# Shaping a minibinder against a PadR regulator

The starting design was a 67-residue minibinder with three helices, modelled with its first helix and an adjoining loop against the target, a transcription regulator PadR N-terminal domain-containing protein from Actinomycetes. None of these binders was made or assayed, so all structures and outcomes are computed.

Target sequence: MTGPTRAVLHVFLSADDVDHYGLAIGAATRLPSGTVHPILARLEGLDWLSSRWEDVDPADAGRPRRRLYRLTESGRTQARAAVAAADERRARLARRPALTPVQP

Starting binder sequence: SAGLPPALLIRLLAKGLLDPETMRPTGRLTPEIARREYERAIANLDEAERRRNERTYREVMRRIRQQ

The two are predicted to dock like this:
């Protein structure tokens, strides 16, 4: 699993009771939309996410409708397992000792 | 966005309470709503992380009240 994909899954797992949209995910992860959108499409293709259009009138909102994403039941299980494994690997690597002389 | 806990930031962005392009609060964000979302964001953290997040949250709320 790539670092960007892990970051996107972290967003969904951190708030699995709300819908998310691409621009908000990009802001939260500091990833460009060209990185975020392919990840969302792939996760939806795996049935880890489902999506719907926002129920707003664009004229009233002053902007286009947003595509809203949420974890599916399968997606919650799969994303939790994948992210937990990736986080454990990162934590273990960060704890590896390194002896480096400190110069004043 | 000024050092908010990540889970709170995520929730505020998702719910339209924080503008993702400016990272500023929208008109829909009230102190009551902010506290409620904060409590949901920290629900699964251990005590040490909750204390760290509480200090950050209080600092952010202090800045907002000073506007």
């Amino acid at each position: 699993m790539t670092g960007p994909t892990r970051a996107v899954l972290h967003v969904f797992l951190s708030a699995d009771d709300v819908d998310h949209y691409g621009l908000a995910i990009g802001a939260a992860t500091r990833l460009p939309s060209g990185t975020v959108h392919p990840i969302l499409a792939r996760l939806e293709g795996l049935d880890w996410l489902s999506s719907r259009w926002e129920d707003v009138d664009p004229a009233d909102a002053g902007r286009p409708r947003r595509r809203l994403y949420r974890l599916t039941e399968s997606g919650r299980t799969q994303a939790r397992a994948a992210v937990a494994a990736a986080d454990e690997r990162r934590a273990r690597l960060a704890r590896r000792p390194a002896l480096t002389p400190v110069q004043p | 966005s000024a050092g908010l806990p990540p889970a709170l930031l995520i929730r505020l962005l998702a719910k339209g309470l924080l503008d993702p392009e400016t990272m500023r609060p929208t008109g829909r964000l009230t102190p009551e709503i902010a506290r409620r979302e904060y409590e949901r964001a920290i629900a699964n953290l251990d005590e040490a992380e909750r204390r760290r997040n509480e200090r950050t949250y209080r600092e952010v709320m202090r800045r907002i009240r000073q506007q």

Along the binder's first helix, Ile10 rested against target Val11, Arg11 formed a salt bridge with target Asp17, and Leu13 covered a helical patch made of target Ala24, Ala27 and Ala28. Binder Ala14 and Lys15 met a target loop at His20 and Val18, respectively. Just beyond the helix, binder Pro20 and Glu21 leaned on target Leu23.

All mutations below are in the binder, and each trial was built on and compared with the template, the best design up to that point.

## Trial 1: Ile10Tyr/Ala14Lys

Ile10Tyr/Ala14Lys enlarged the residues touching target Val11 and His20. The variant's affinity was estimated to be far lower than that of the starting design, which remained the template. No reliable bound arrangement emerged. Crowding beneath the first helix was a plausible cause, though either mutation could have been responsible.

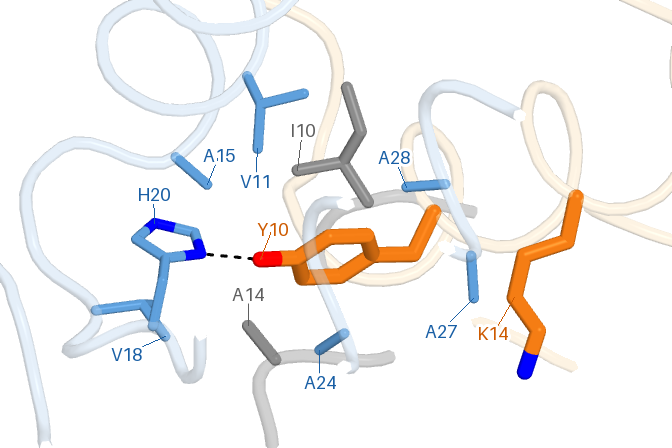
Ile10Tyr/Ala14Lys is shown near target Val11 and His20, with old side chains gray, new ones orange and target residues blue. Each close-up shows one of several predicted models, with close polar atoms joined by dashes; the discussion ignores those that don't recur across predictions.

## Trial 2: Leu18Ile/Glu21Arg

Leu18Ile/Glu21Arg altered two loop residues, of which only Glu21 steadily touched the target, at Leu23. The prediction was improved binding, and the variant became the template. Arg21 still lay against target Leu23, and Ile18 made no lasting contact. Arginine offers a longer aliphatic stem and the opposite charge, but the unchanged contacts did not explain the gain.

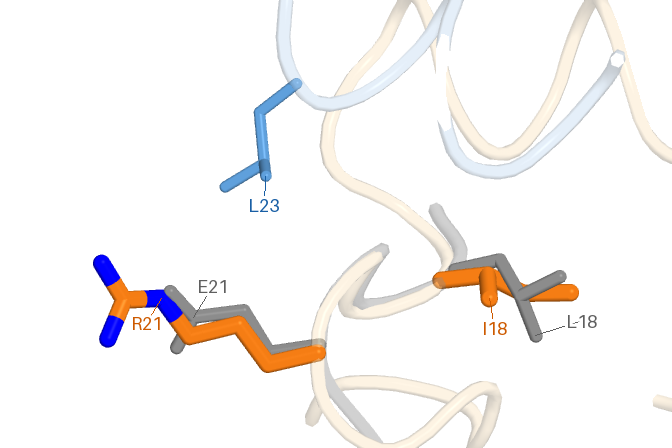
Leu18Ile/Glu21Arg is shown with target Leu23.

## Trial 3: Arg11Ile/Leu13Trp

Arg11Ile/Leu13Trp replaced the partner of target Asp17 and the leucine on the target's alanine patch. Against the template, this was predicted to be much the weaker binder, and it was dropped. It could not be placed on the target with confidence. Isoleucine cannot form a salt bridge, and tryptophan may have been too bulky for the patch.

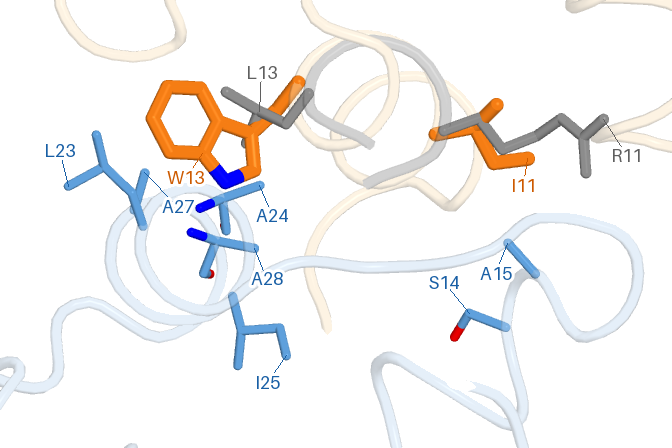
Arg11Ile/Leu13Trp is laid onto the template's pose, near target Ser14, Ala24, Ala27 and Ala28.

## Trial 4: Ala14Lys/Arg40Glu

Ala14Lys/Arg40Glu changed the alanine against target His20 and reversed a charge in the second helix, at a site without steady target contact. Estimated affinity fell far below the template's, so neither mutation was kept. The binding mode was uncertain. Lys14, shared with trial 1, was the likelier cause, since a long, charged chain is hard to accommodate where a methyl group sat.

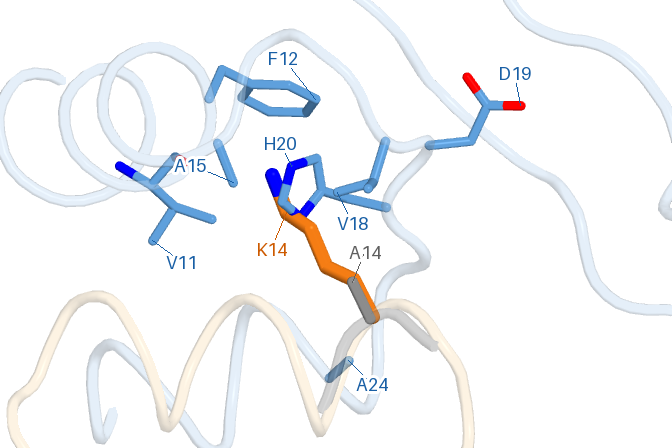
Ala14Lys is laid onto the template's pose, among target Val11, Val18 and His20.

## Trial 5: Ile10Asn/Ala14Met

Ile10Asn/Ala14Met made the residue on target Val11 polar and lengthened the one on target His20. The computed result was much poorer binding, and the template stood. No dependable complex was obtained. Asparagine is a poor partner for a valine's hydrocarbon surface, and methionine may have needed more room than was available.

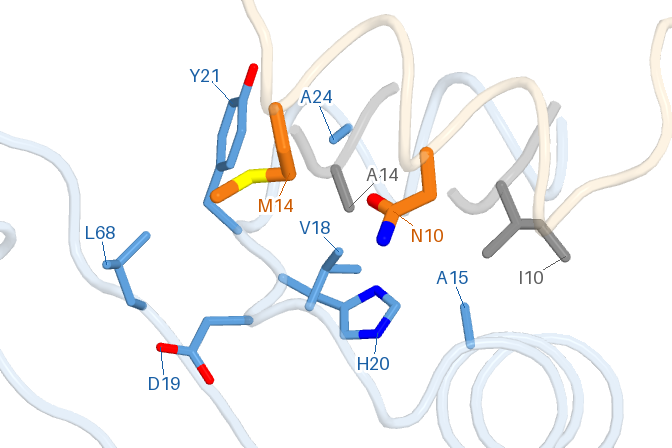
Ile10Asn/Ala14Met is shown with target Ala15, Val18, His20 and Tyr21.

## Trial 6: Leu4Gly/Asp46Asn

Leu4Gly/Asp46Asn changed two loop residues, neither in steady contact with the target. The variant was predicted to be by far the stronger binder and became the template, carrying Ile18 and Arg21 with it.

Gly4 only grazed target His10, and Asn46 made no persistent contact. Binder Pro5, however, gained a backbone hydrogen bond to target His10 and settled against target Ala28. Meanwhile, binder Leu13 lost its contact with target Ala24, as did binder Pro20 with target Tyr21. Glycine's backbone freedom may have let the N-terminal segment lie down on the target, although a contribution from Asn46 could not be excluded.

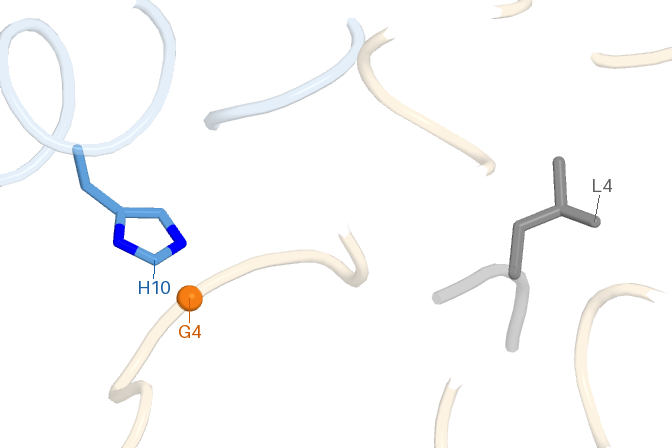
Leu4Gly is shown beside target His10, with the old binder laid onto the new pose.

## Trial 7: Arg11Met/Pro20Ile

Arg11Met/Pro20Ile replaced the arginine paired with target Asp17 and the proline on target Leu23. Affinity was estimated to be lower than that of the template, which was retained. Met11 merely brushed target Ala15, while Ile20 reached target Leu23 and Ala27. Binder Ala7 and Ala14 gained contacts with target Ser14 and Val18, respectively, and binder Arg21 left target Leu23. The added packing apparently did not repay the loss of the salt bridge or of proline's rigidity.

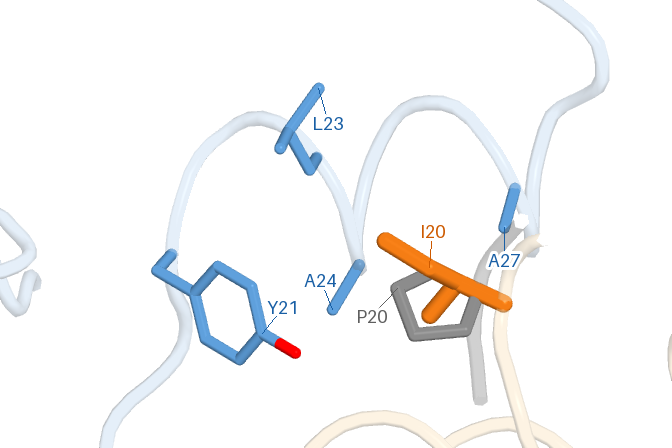
Pro20Ile is shown with target Tyr21, Leu23, Ala24 and Ala27.

## Trial 8: Pro5Leu/Arg11Phe

Pro5Leu/Arg11Phe exchanged the proline on target His10 and Ala28, along with the partner of target Asp17. The prediction was sharply poorer binding, and the variant was discarded. Its position on the target was unresolved. Phenylalanine offers no charge to an aspartate, and leucine may have loosened a backbone that proline had held ready for hydrogen bonding.

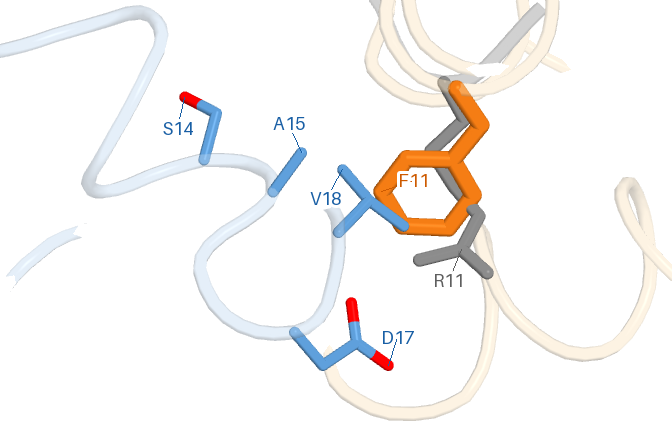
Arg11Phe is shown with target Ser14, Ala15, Asp17 and Val18.

## Trial 9: Pro5Gln/Ala14Lys

Pro5Gln/Ala14Lys put flexible, polar chains in place of the proline on target His10 and Ala28 and the alanine on target His20. The variant was expected to bind far more weakly than the template and was not kept. Like both earlier Lys14 variants, it lacked a trustworthy bound structure, so the lysine may have sufficed and the effect of Gln5 remained unknown.

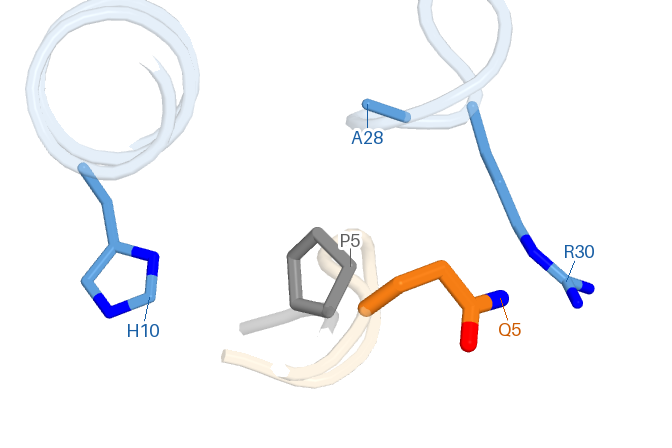
Pro5Gln is shown with target His10, Ala28 and Arg30.

## Trial 10: Gly4Leu/Glu54Arg

Gly4Leu/Glu54Arg restored leucine where glycine grazed target His10 and reversed a third-helix charge that had no steady target contact. Estimated affinity was far lower, leaving the template in place. Neither new residue engaged the target, and binder Pro5 lost both its hydrogen bond to target His10 and its contact with target Ala28. This undid the contacts gained in trial 6 with Asn46 still present, which pointed to Gly4, although Arg54 prevented a clean test.

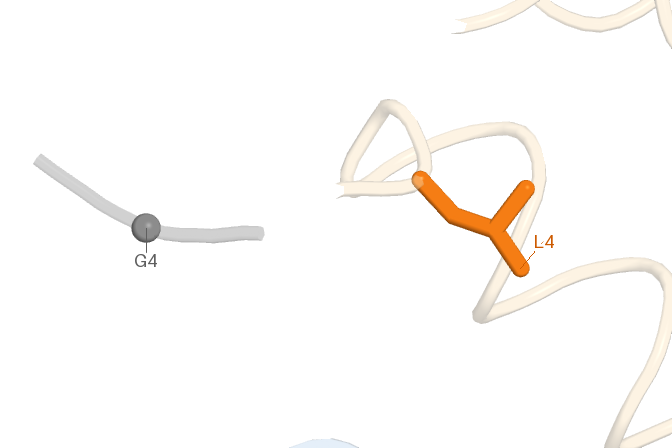
Gly4Leu is shown with the old binder laid onto the new pose and no target residue near enough to draw.

## Trial 11: Arg11Phe/Leu13Ala

Arg11Phe/Leu13Ala removed the charge facing target Asp17 and shortened the side chain on target Ala27 and Ala28. Modelled binding was much poorer, and the template was unchanged. No convincing docked arrangement appeared. Alanine was perhaps too short to cover the patch, but here, as in trial 3, the loss of Arg11 obscured the role of position 13.

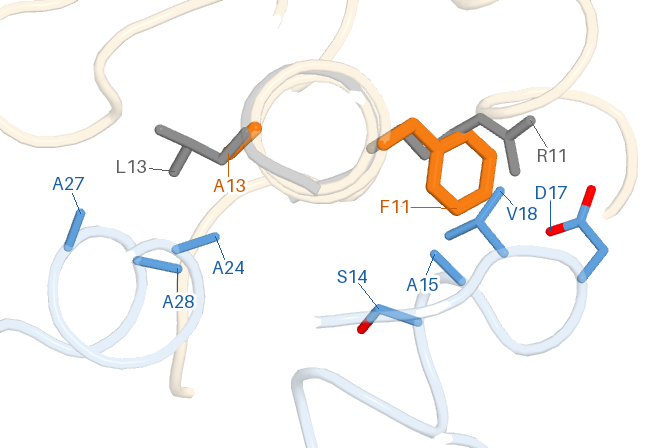
Arg11Phe/Leu13Ala is laid onto the template's pose, near target Asp17, Ala27 and Ala28.

## Trial 12: Gly3Pro/Ala7Phe

Gly3Pro/Ala7Phe changed residues that lightly touched target Arg6 and Ser14, respectively. Relative to the template, this was predicted to be the weaker binder, and it was set aside. Phe7 pressed against target Ser14, but Pro3 had no stable contact, and binder Pro5 lost its hydrogen bond to target His10. A stiffer backbone or the nearby aromatic ring may have shifted the N-terminal segment.

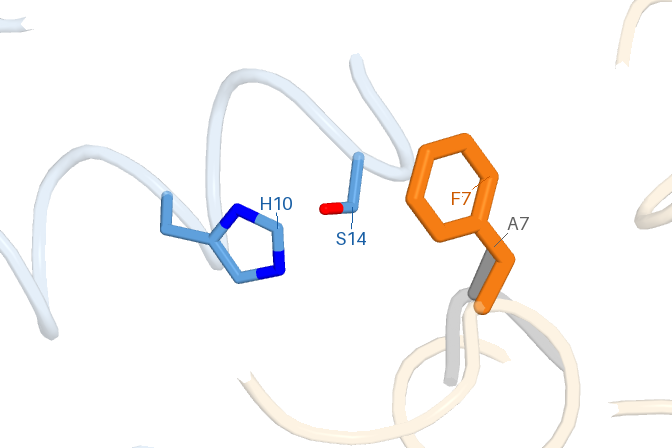
Ala7Phe is shown with target His10 and Ser14.

## Trial 13: Ile18Leu/Arg21Glu

Ile18Leu/Arg21Glu reversed trial 2, replacing an isoleucine without steady contact and the arginine on target Leu23. Affinity was estimated to be close to that of the template, which kept Ile18 and Arg21. Leu18 remained unengaged, and Glu21 only skimmed target Leu23. The earlier advantage may have mattered less once binder Pro5 was anchored.

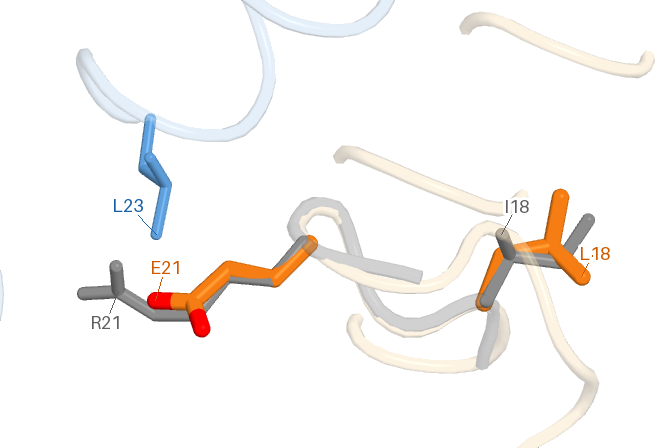
Ile18Leu/Arg21Glu is shown with target Leu23.

## Trial 14: Ala2Arg/Ala14Ser

Ala2Arg/Ala14Ser changed an alanine with no regular target partner and the alanine on target His20. Predicted binding was essentially unaffected, and the template stayed. Arg2 found no partner either, while Ser14 kept the contact with target His20 and added a hydrogen bond to it. Serine was presumably small enough to fit, with the new bond perhaps only offsetting the cost of taking its hydroxyl out of water.

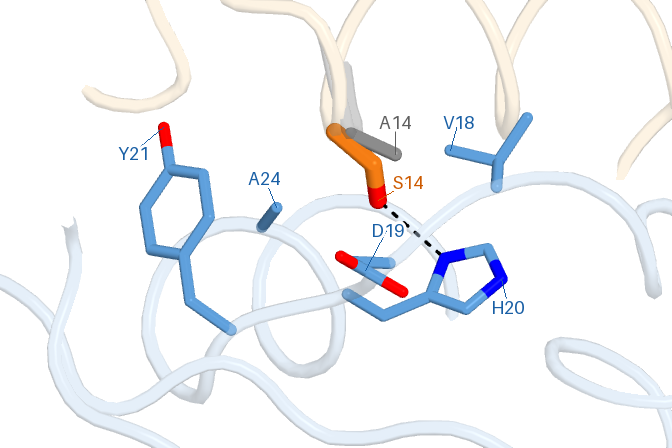
Ala14Ser is shown with target Val18, His20 and Ala24.

## Trial 15: Ala14Gln/Pro20Leu

Ala14Gln/Pro20Leu enlarged the residues on target His20 and Leu23. The variant was expected to bind more weakly than the template and was not adopted.

Gln14 nevertheless touched target Val18, His20 and Ala24, hydrogen bonding to His20 and to the backbone of target Tyr21 and Ala24. Leu20 spread over target Tyr21, Leu23, Ala24 and Ala27, while binder Arg21 lost target Leu23. A longer chain could thus be modelled at position 14, but burying an amide or giving up proline's rigidity may have cost more than these contacts returned.

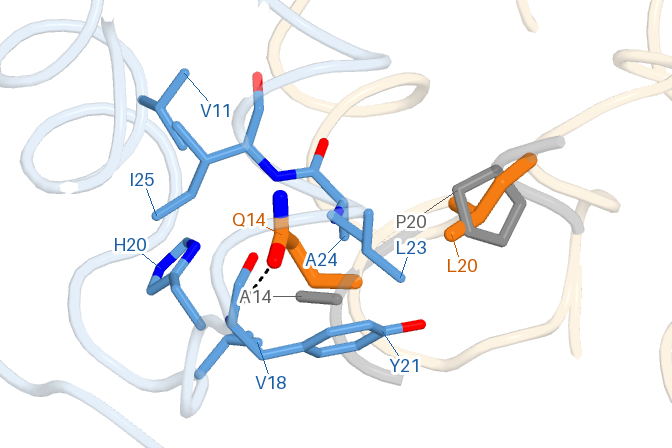
Ala14Gln/Pro20Leu is shown with target Val18, His20, Tyr21, Leu23 and Ala24.

## Trial 16: Arg11Pro/Arg21Leu

Arg11Pro/Arg21Leu replaced the arginines contacting target Asp17 and Leu23. Estimated affinity was far below the template's, and the variant was rejected. No bound orientation could be assigned reliably. Proline removed the salt-bridging charge and probably disturbed the first helix as well, while the effect of Leu21 could not be separated.

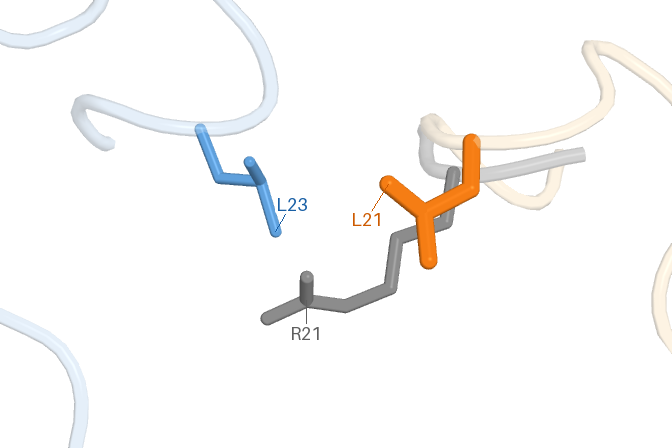
Arg21Leu is laid onto the template's pose, beside target Leu23.

## The final design and what the target favored

The best design was the variant from trial 6, carrying Leu4Gly/Leu18Ile/Glu21Arg/Asp46Asn. It was predicted to bind far better than the starting design, and its interface was modelled with confidence.

Final binder sequence: SAGGPPALLIRLLAKGLIDPRTMRPTGRLTPEIARREYERAIANLNEAERRRNERTYREVMRRIRQQ

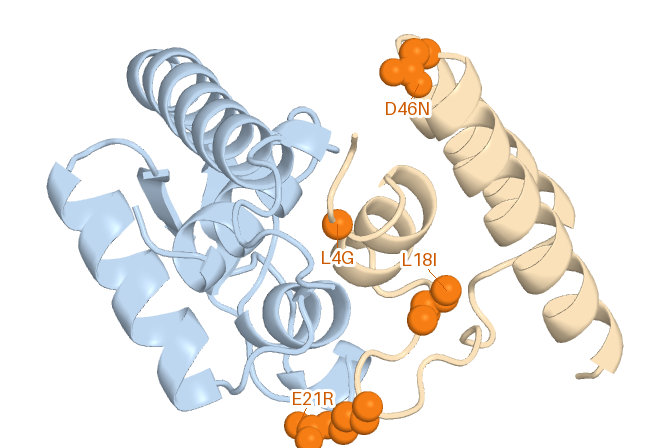
The whole final complex is shown with the target pale blue, the binder pale orange and the side chains that differ from the start as orange spheres.

The predictions favored a first helix with aliphatic Ile10 on target Val11 and Leu13 on target Ala27 and Ala28, positively charged Arg11 opposite target Asp17, and a small residue, alanine or serine, at position 14 against target His20. Binder Lys15 lay on target Val18 but was never varied. Before the helix, they favored flexible Gly4 next to Pro5, which engaged target His10 and Ala28. After it, binder Pro20 and Arg21 covered target Leu23, although glutamate was tolerated at position 21 alongside Leu18.

The changes to avoid, on these predictions, were removing the charge at binder position 11, placing long side chains at position 14, replacing Pro20 with larger aliphatic residues, and disturbing the backbone hydrogen bond from Pro5. Because every trial paired two mutations, these preferences remained inferences, best supported at the repeatedly varied positions 11 and 14. Additional contacts alone did not ensure better predicted binding.